User: What chemical problem does this site on the bacterial very short patch repair endonuclease pose for a minibinder?

Target: MTVAESDERTDVLTEEQRRRCMAANKGRNTKPELLLRKKLWSLGLRYRIGHNLPGRPDIVFVSRRLAIFVDGCFWHRCPEHFRMPKTNHDFWERKISRNVSRDAEVTAQLAAAGWQVLRIWEHELRQDFDGVVIRIQRTIGQ

Starting binder: QGLSDLSPEERLEATLMHQSFREMIQEAIEKARKEGNYRKERQLKALAKKLDRKYYSGLLTEAVLMEIFSELIDIIYAQ

The predicted pose of the binder on its target:
């Protein structure tokens, strides 16, 4: 049983439940990601969220061993849209480099454990939502 | 409440993020104005206000900044 699913007492549960809801909405439950999840569910594709894997993938198909990450274009240095800020360069270089290095490490860990990894840029969801859905369907059908 | 509720480290990060993104959005505003794209200019000004509100409220987290960047991309590159 994960700590996130434990019930304790009404007063403490309410406070912790609120904190977890706010944390789950930070960077994981974005509007484009939510729309994607709703679409996949409507197509009968049964995923898990919050599955305990390296990097905590945003969407997981356990039986297919498919882990899906929805990557923000700024934080993960999207080749099309990333723009290094002109100020505070060392601050940004450190933050962005850590994320990019961690992405590579997580992908390698998952692959070594027999998982297929699909990384989707958030801009792809905003600009070609249907194409992303098709790509996921094709990946699952392989 | 607001920025005073943040730790010194959190406040510094928020300030650096705000400074950098405010400048980035301001540059986009000026470009849109120079191109005569007044709809894009208005959208970018509204985004700058959103960034400022989040920052001064002490709510400019990395997740919020990611959302703002996505909106910026949508405005700059959408037709």
């Amino acid at each position: 049983m994960t700590v996130a699913e434990s019930d304790e007492r009404t007063d403490v549960l309410t406070e912790e439940q609120r904190r977890r809801c706010m944390a789950a909405n930070k960077g994981r439950n974005t509007k484009p990601e939510l729309l994607l999840r709703k679409k996949l569910w409507s197509l009968g594709l049964r995923y898990r969220i919050g599955h305990n894997l390296p990097g905590r993938p945003d969407i997981v198909f356990v039986s297919r061993r498919l882990a899906i990450f929805v990557d923000g274009c700024f934080w993960h240095r999207c080749p099309e849209h990333f723009r290094m800020p002109k100020t505070n360069h060392d601050f940004w270089e450190r933050k962005i480099s850590r994320n990019v290095s961690r992405d590579a490490e997580v992908t390698a860990q998952l692959a070594a454990a027999g998982w297929q990894v699909l990384r989707i840029w958030e801009h792809e969801l905003r600009q070609d939502f249907d194409g992303v859905v098709i790509r996921i369907q094709r990946t699952i059908g392989q | 409440q607001g920025l005073s509720d943040l730790s010194p480290e959190e406040r510094l990060e928020a300030t650096l993020m705000h400074q950098s993104f405010r400048e980035m959005i301001q540059e986009a505003i000026e470009k849109a104005r120079k191109e005569g794209n007044y709809r894009k200019e208005r959208q970018l000004k509204a985004l700058a206000k959103k960034l400022d509100r989040k920052y001064y409220s002490g709510l400019l987290t990395e997740a919020v900044l990611m959302e703002i960047f996505s909106e910026l991309i949508d405005i700059i590159y959408a037709q």

Expert: A helical binder has to cover the target's aromatic F74, W75, F91 and W92 while satisfying polar loops and charged neighbours such as K95, E122 and R126. This one uses its first and third helices. All structures and outcomes here are computed, so they are plausible guesses rather than measurements.

User: Binder Q19 hydrogen-bonds to target N88, F21 touches target F74 and W92, and S70 hydrogen-bonds to target E122. Is Q19L+F21I+S70Q predicted to strengthen or weaken binding?

Expert: Predicted to weaken it. The binder shifts, losing both hydrogen bonds and position 21's contact with target F74. Any of these losses could contribute.

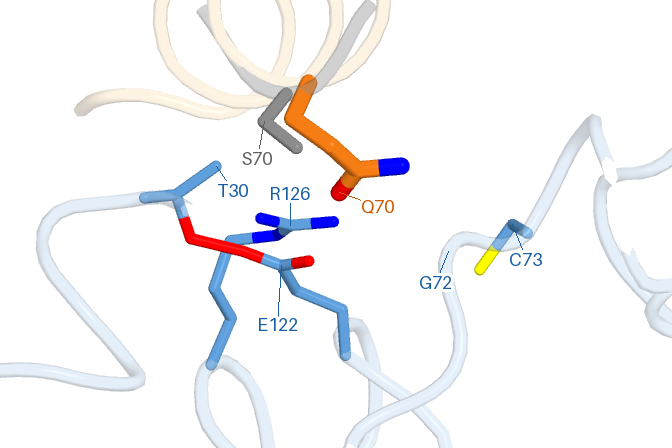
S70Q near target E122 and R126, old binder overlaid on the new pose, with the old side chain gray, the new orange and target residues blue. These views use one predicted model apiece and draw its polar contacts as dashes; the discussion ignores those that don't recur across predictions.

User: Binder I73 rests against target H81. Before I order I73L, does it hurt binding?

Expert: No, it's predicted to be essentially neutral. Leucine, similarly sized and nonpolar, keeps that contact. The starting design remains the running best.

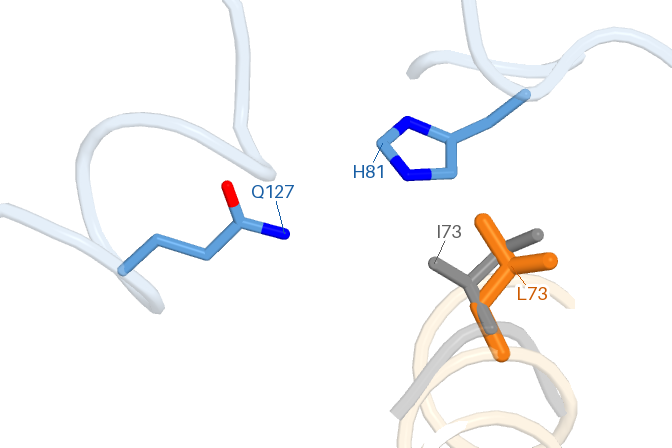
I73L near target H81 and Q127.

User: Binder E13 and E62 both pair with target K95, and together with M17 they cover target W75, F91 and W92. Is E13V+M17R+E62Y expected to enhance or reduce affinity?

Expert: Expected to reduce it greatly, with no reliable placement of the binder. Removing both salt bridges while putting a charge among aromatic rings is a plausible cause.

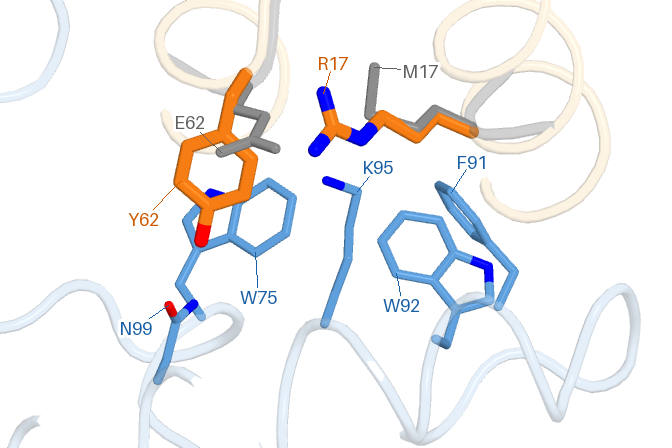
E62Y and M17R, overlaid on the earlier pose, near target W75, W92 and K95.

User: Binder L16 touches target N88 and F91, while S20 hydrogen-bonds to target T87, N88 and W92. Does L16F+S20V at least match the running best?

Expert: No, it's predicted to fall far short. No trustworthy pose emerges. Valine lacks serine's hydroxyl, and phenylalanine may crowd its neighbours.

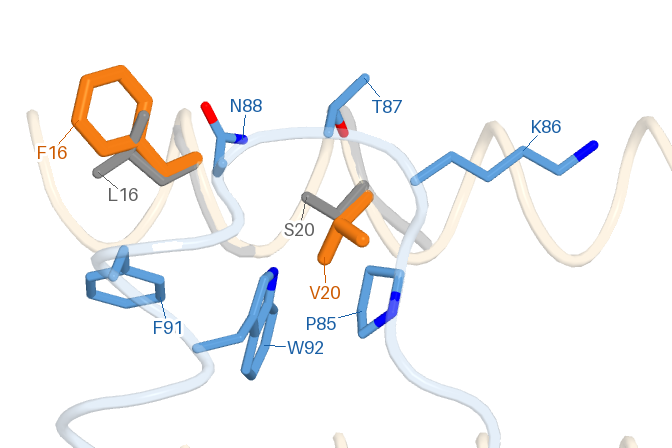
S20V and L16F, overlaid on the earlier pose, near target T87, N88 and F91.

User: Binder A63 only grazes target K26 and G27. Any binding benefit from A63N?

Expert: No predicted benefit, no harm. The pose moves and asparagine finds no lasting partner, suggesting this position contributes little. Alanine stays.

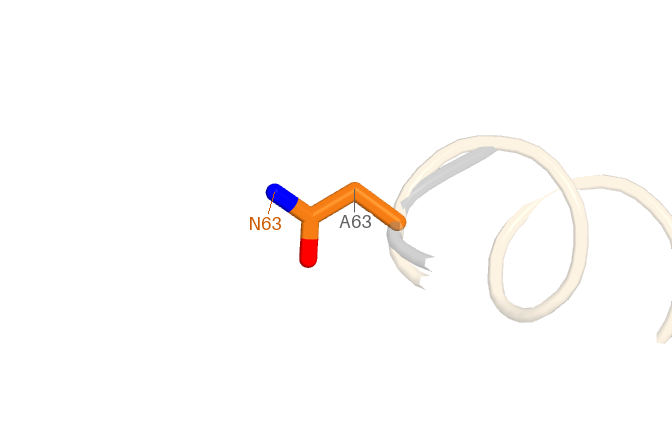
A63N, with the old binder overlaid on the new pose.

User: Binder L16 also bonds through its backbone to target N88, and E23 hydrogen-bonds to target T87. Is L16I+E23Q predicted to be the better binder?

Expert: Yes, predicted better, and it becomes the running best. Both bonds go, but I16 additionally reaches target W92, and binder M24 meets target R83. The added packing may outweigh the losses.

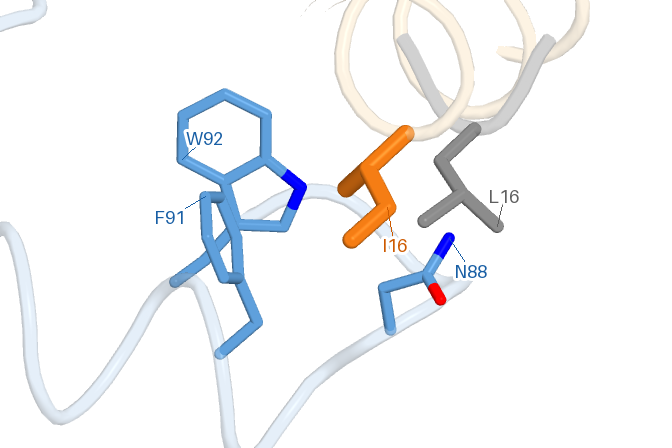
L16I near target N88, F91 and W92.

User: Binder I16 and F21 now share target W92, while E71 has no stable partner. Is I16L+F21M+E71D predicted to strengthen or weaken binding?

Expert: Predicted to weaken it. The binder shifts, L16 misses target W92, and neither M21 nor D71 holds a contact. Poorer coverage of the aromatic patch probably matters.

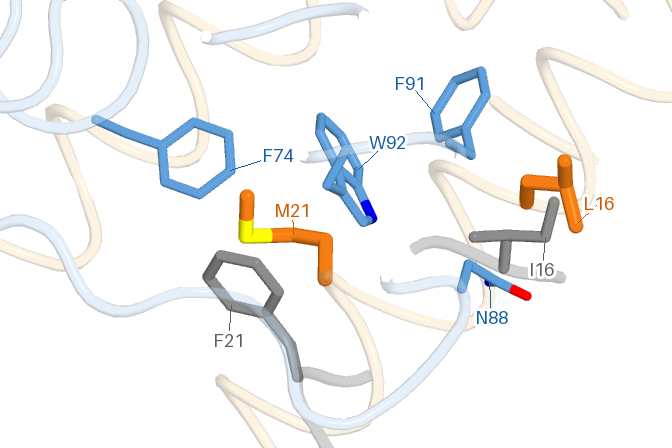
I16L and F21M near target F74, F91 and W92.

User: Binder Q19 now just brushes target T87 and N88, and F21 lies against target F74 and W92. Before I order Q19T+F21W, does it hurt?

Expert: Yes, predicted binding suffers. Both replacements keep similar contacts, and although binder S70 loses touch with target R126, the contacts offer no clear explanation.

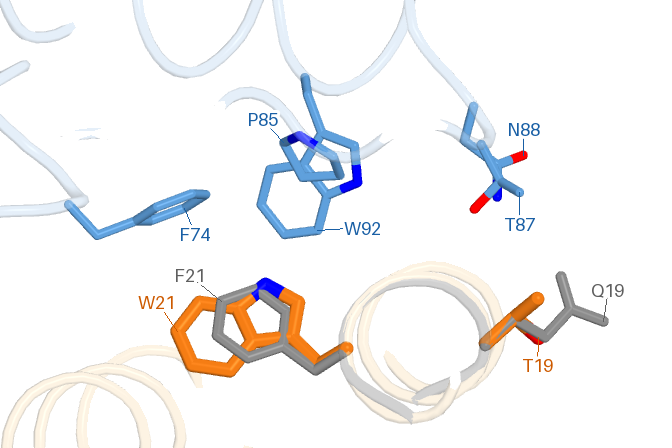
F21W and Q19T near target F74, N88 and W92, old binder overlaid on the new pose.

User: Binder E62 holds target W75 by packing and a backbone hydrogen bond, and pairs with target K95. Is E62D expected to enhance or reduce affinity?

Expert: Expected to reduce it. Those contacts survive, but binder I16 loses target W92 and binder M24 loses target R83. The shorter acid may keep its partners at the expense of packing elsewhere.

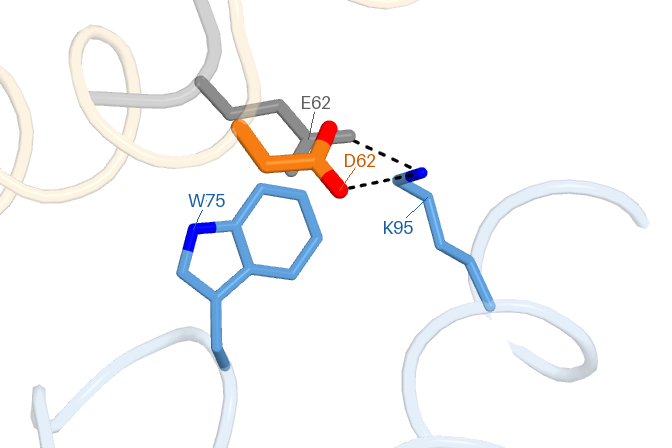
E62D near target W75 and K95.

User: Binder I16 touches target N88, F91 and W92. I need to match the running best. Does I16L alone clear that bar?

Expert: No, it's predicted to fall short. Leucine regains the backbone bond to target N88 but loses target W92, suggesting that isoleucine's branching fits better here.

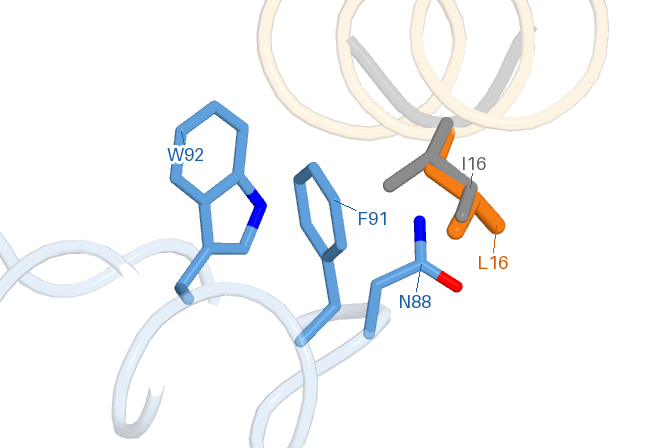
I16L near target N88, F91 and W92.

User: Binder S20 bonds to target T87, N88 and W92, and M24 leans on target R83 and P85. Any benefit from S20V+M24V?

Expert: None. It's a large predicted liability, leaving the pose uncertain. Both candidates containing S20V fare this way, which points to the lost hydroxyl, though neither isolates it.

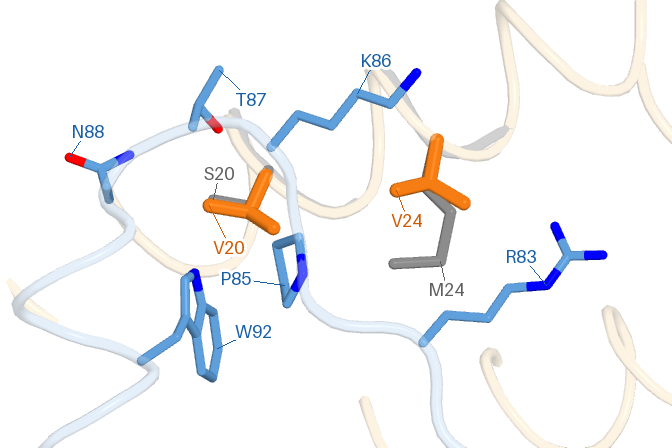
S20V and M24V, overlaid on the earlier pose, near target R83, P85 and T87.

User: Binder F21 touches target F74 and W92, M66 touches target G72 and W75, and binder D74 pairs with target R126. Is F21L+M66E+D74E predicted to be better?

Expert: Yes, predicted better, and all three carry forward. Binder E66 hydrogen-bonds to the backbone of target C73, F74 and W75, binder E74 keeps the salt bridge, and L21 disengages. A carboxylate suits backbone NH groups, which may explain the gain despite nearby target E122, but no substitution is isolated.

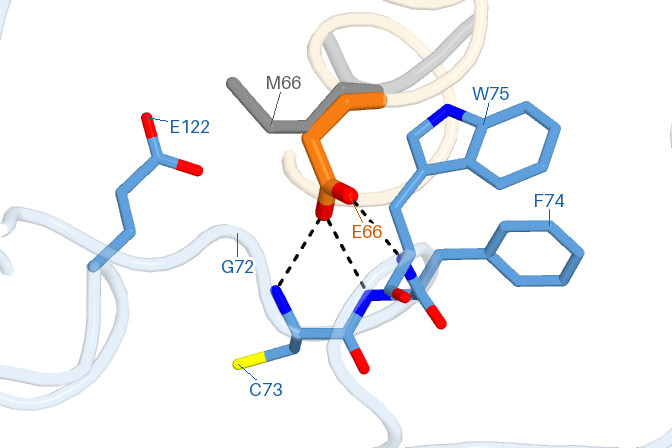
M66E near target C73, F74, W75 and E122.

User: Binder E66 grips that loop, I16 reaches target W92, and S70 bonds to target E122. Is I16Y+E66D+S70E predicted to strengthen or weaken binding?

Expert: Predicted to weaken it sharply. Y16 misses target W92, and D66 loses the loop bonds, perhaps being too short. E70 bonds to target C73's backbone but adds negative charge beside target E122.

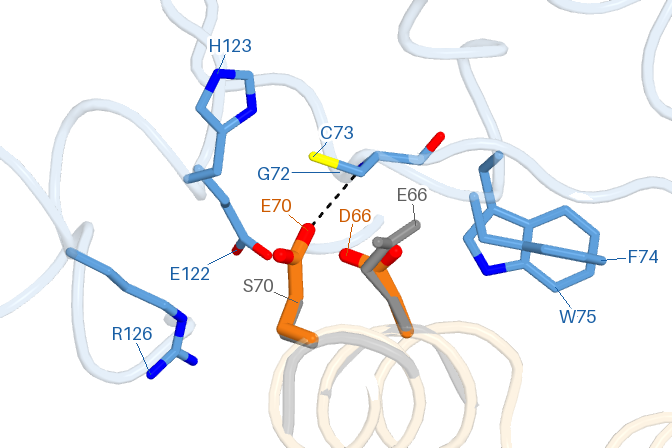
E66D and S70E near target C73 and E122, old binder overlaid on the new pose.

User: Binder M17 touches target W75 and W92, and E62 pairs with target K95. Before I order M17I+E62K, does it hurt?

Expert: Yes, modelled binding suffers. I17 retains only target W92, while K62 holds target W75 without the salt bridge. Either loss could be responsible.

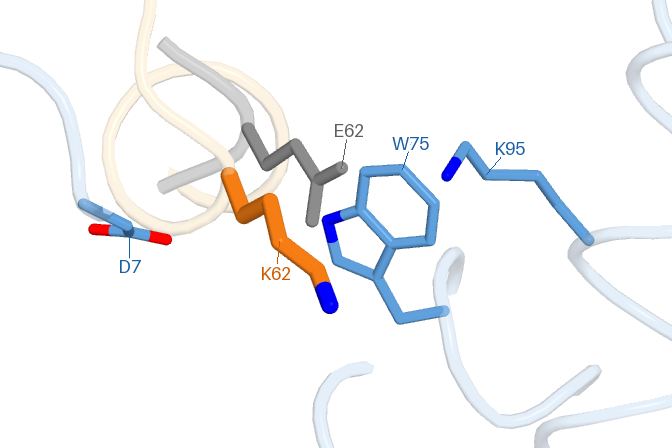
E62K near target D7, W75 and K95.

User: Binder E62, S70 and I73 engage target K95, E122 and H81, respectively. Is E62S+S70D+I73M expected to enhance or reduce affinity?

Expert: Expected to reduce it. D70 pairs with target R126 and M73 adds target R83, but S62 has no salt bridge and D70 faces like-charged target E122. Those costs seem to dominate.

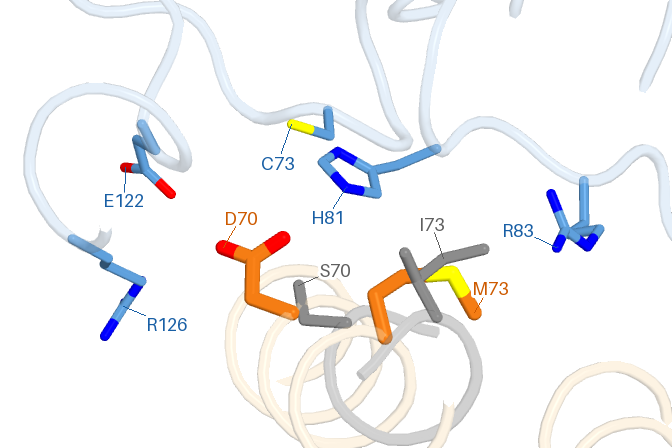
S70D and I73M near target H81, R83, E122 and R126.

User: Binder L21 has no lasting partner. Does L21F at least match the running best?

Expert: Yes, and it's predicted to surpass it, so F21 is kept. The ring meets target F74, and binder S20 regains its bonds to target T87. The earlier gain apparently comes despite F21L.

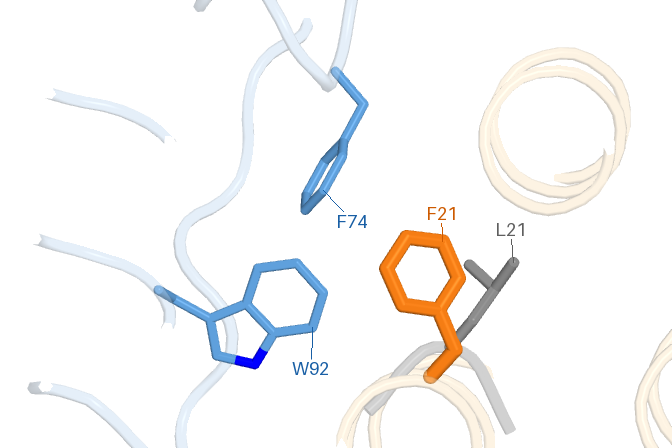
L21F near target F74 and W92.

User: Binder S20 bonds to target T87, N88 and W92, E62 pairs with target K95, and E66 holds the target's loop backbone. Any benefit from S20N+E62L+E66F?

Expert: None. It's a severe predicted liability. N20 keeps serine's bonds, but L62 and F66 offer only packing. Losing the glutamates' polar contacts is the likelier cause, though asparagine may contribute.

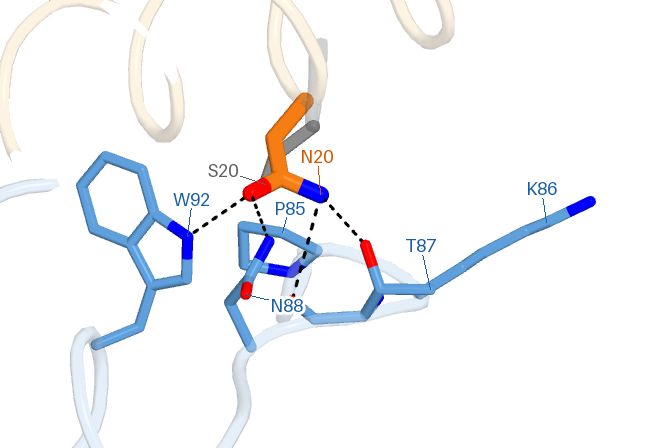
S20N near target T87, N88 and W92.

User: Binder S70 hydrogen-bonds to target E122. Is S70R predicted to be the better binder?

Expert: No, predicted comparable, so serine stays. Arginine forms a salt bridge with target E122 but lies against positive target R126, and the effects may cancel.

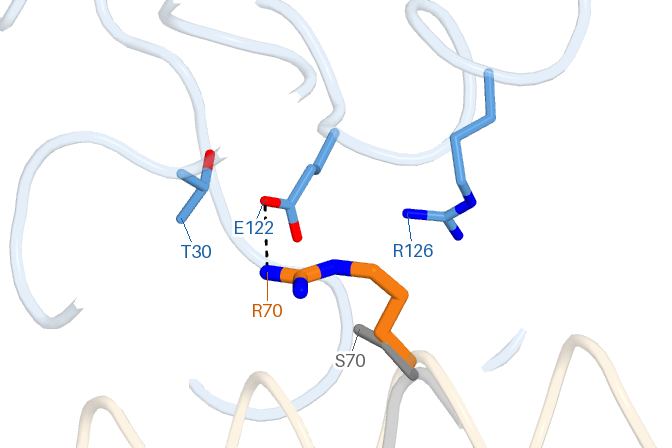
S70R near target E122 and R126.

User: Binder S20 and E66 hydrogen-bond to the target's loops, and binder E74 pairs with target R126. Is S20T+E66H+E74R predicted to strengthen or weaken binding?

Expert: Predicted to weaken it greatly. In a shifted pose, T20 hydrogen-bonds only to target W92, H66 merely touches target W75, and R74 moves to target N29, K31 and P32. Losing several polar anchors together probably explains it.

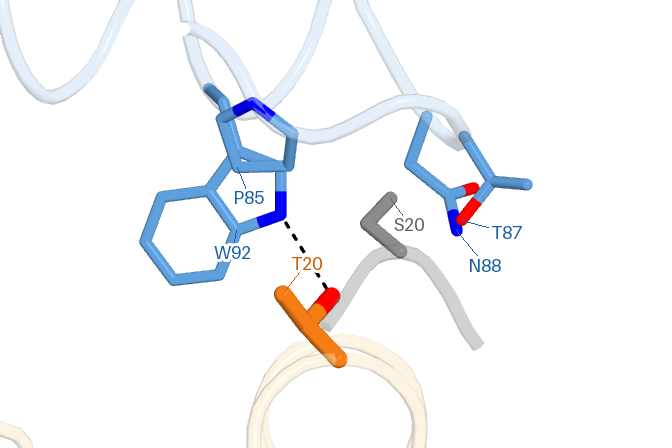
S20T near target P85, T87, N88 and W92.

User: Which design is best overall, and what does this target want?

Expert: The best carries L16I+E23Q+M66E+D74E and is predicted to bind far better than the start, with a confidently modelled interface.

Final binder: QGLSDLSPEERLEATIMHQSFRQMIQEAIEKARKEGNYRKERQLKALAKKLDRKYYSGLLTEAVLEEIFSELIEIIYAQ

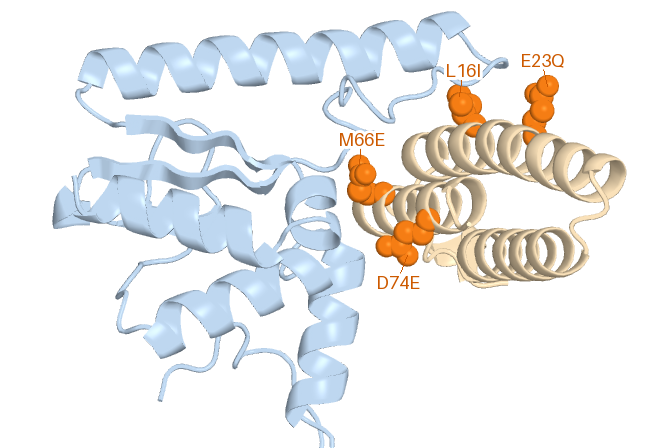
The final complex, with the target pale blue, the binder pale orange and substituted side chains as orange spheres.

On the binder's first helix, the predictions favor isoleucine at 16 against target F91 and W92, and phenylalanine at 21 against target F74. Each beats leucine in a direct comparison. They also appear to favor serine at 20, a small polar side chain bonding to target T87, N88 and W92.

On the third helix, they favor glutamate at 62 beside target W75 and K95, where even aspartate does worse. Glutamate at 66 appears to suit the backbone of target C73 to W75, and an acid at binder position 74 pairs with target R126. The evidence for binder positions 20, 66 and 74 comes only from combined substitutions, while 63, 70 and 73 each tolerate a single change.

The predictions discourage valine at binder position 20, acids at 70 beside target E122, and trading either glutamate at 62 or 66 for a side chain that only packs, though these warnings also rest on combined substitutions.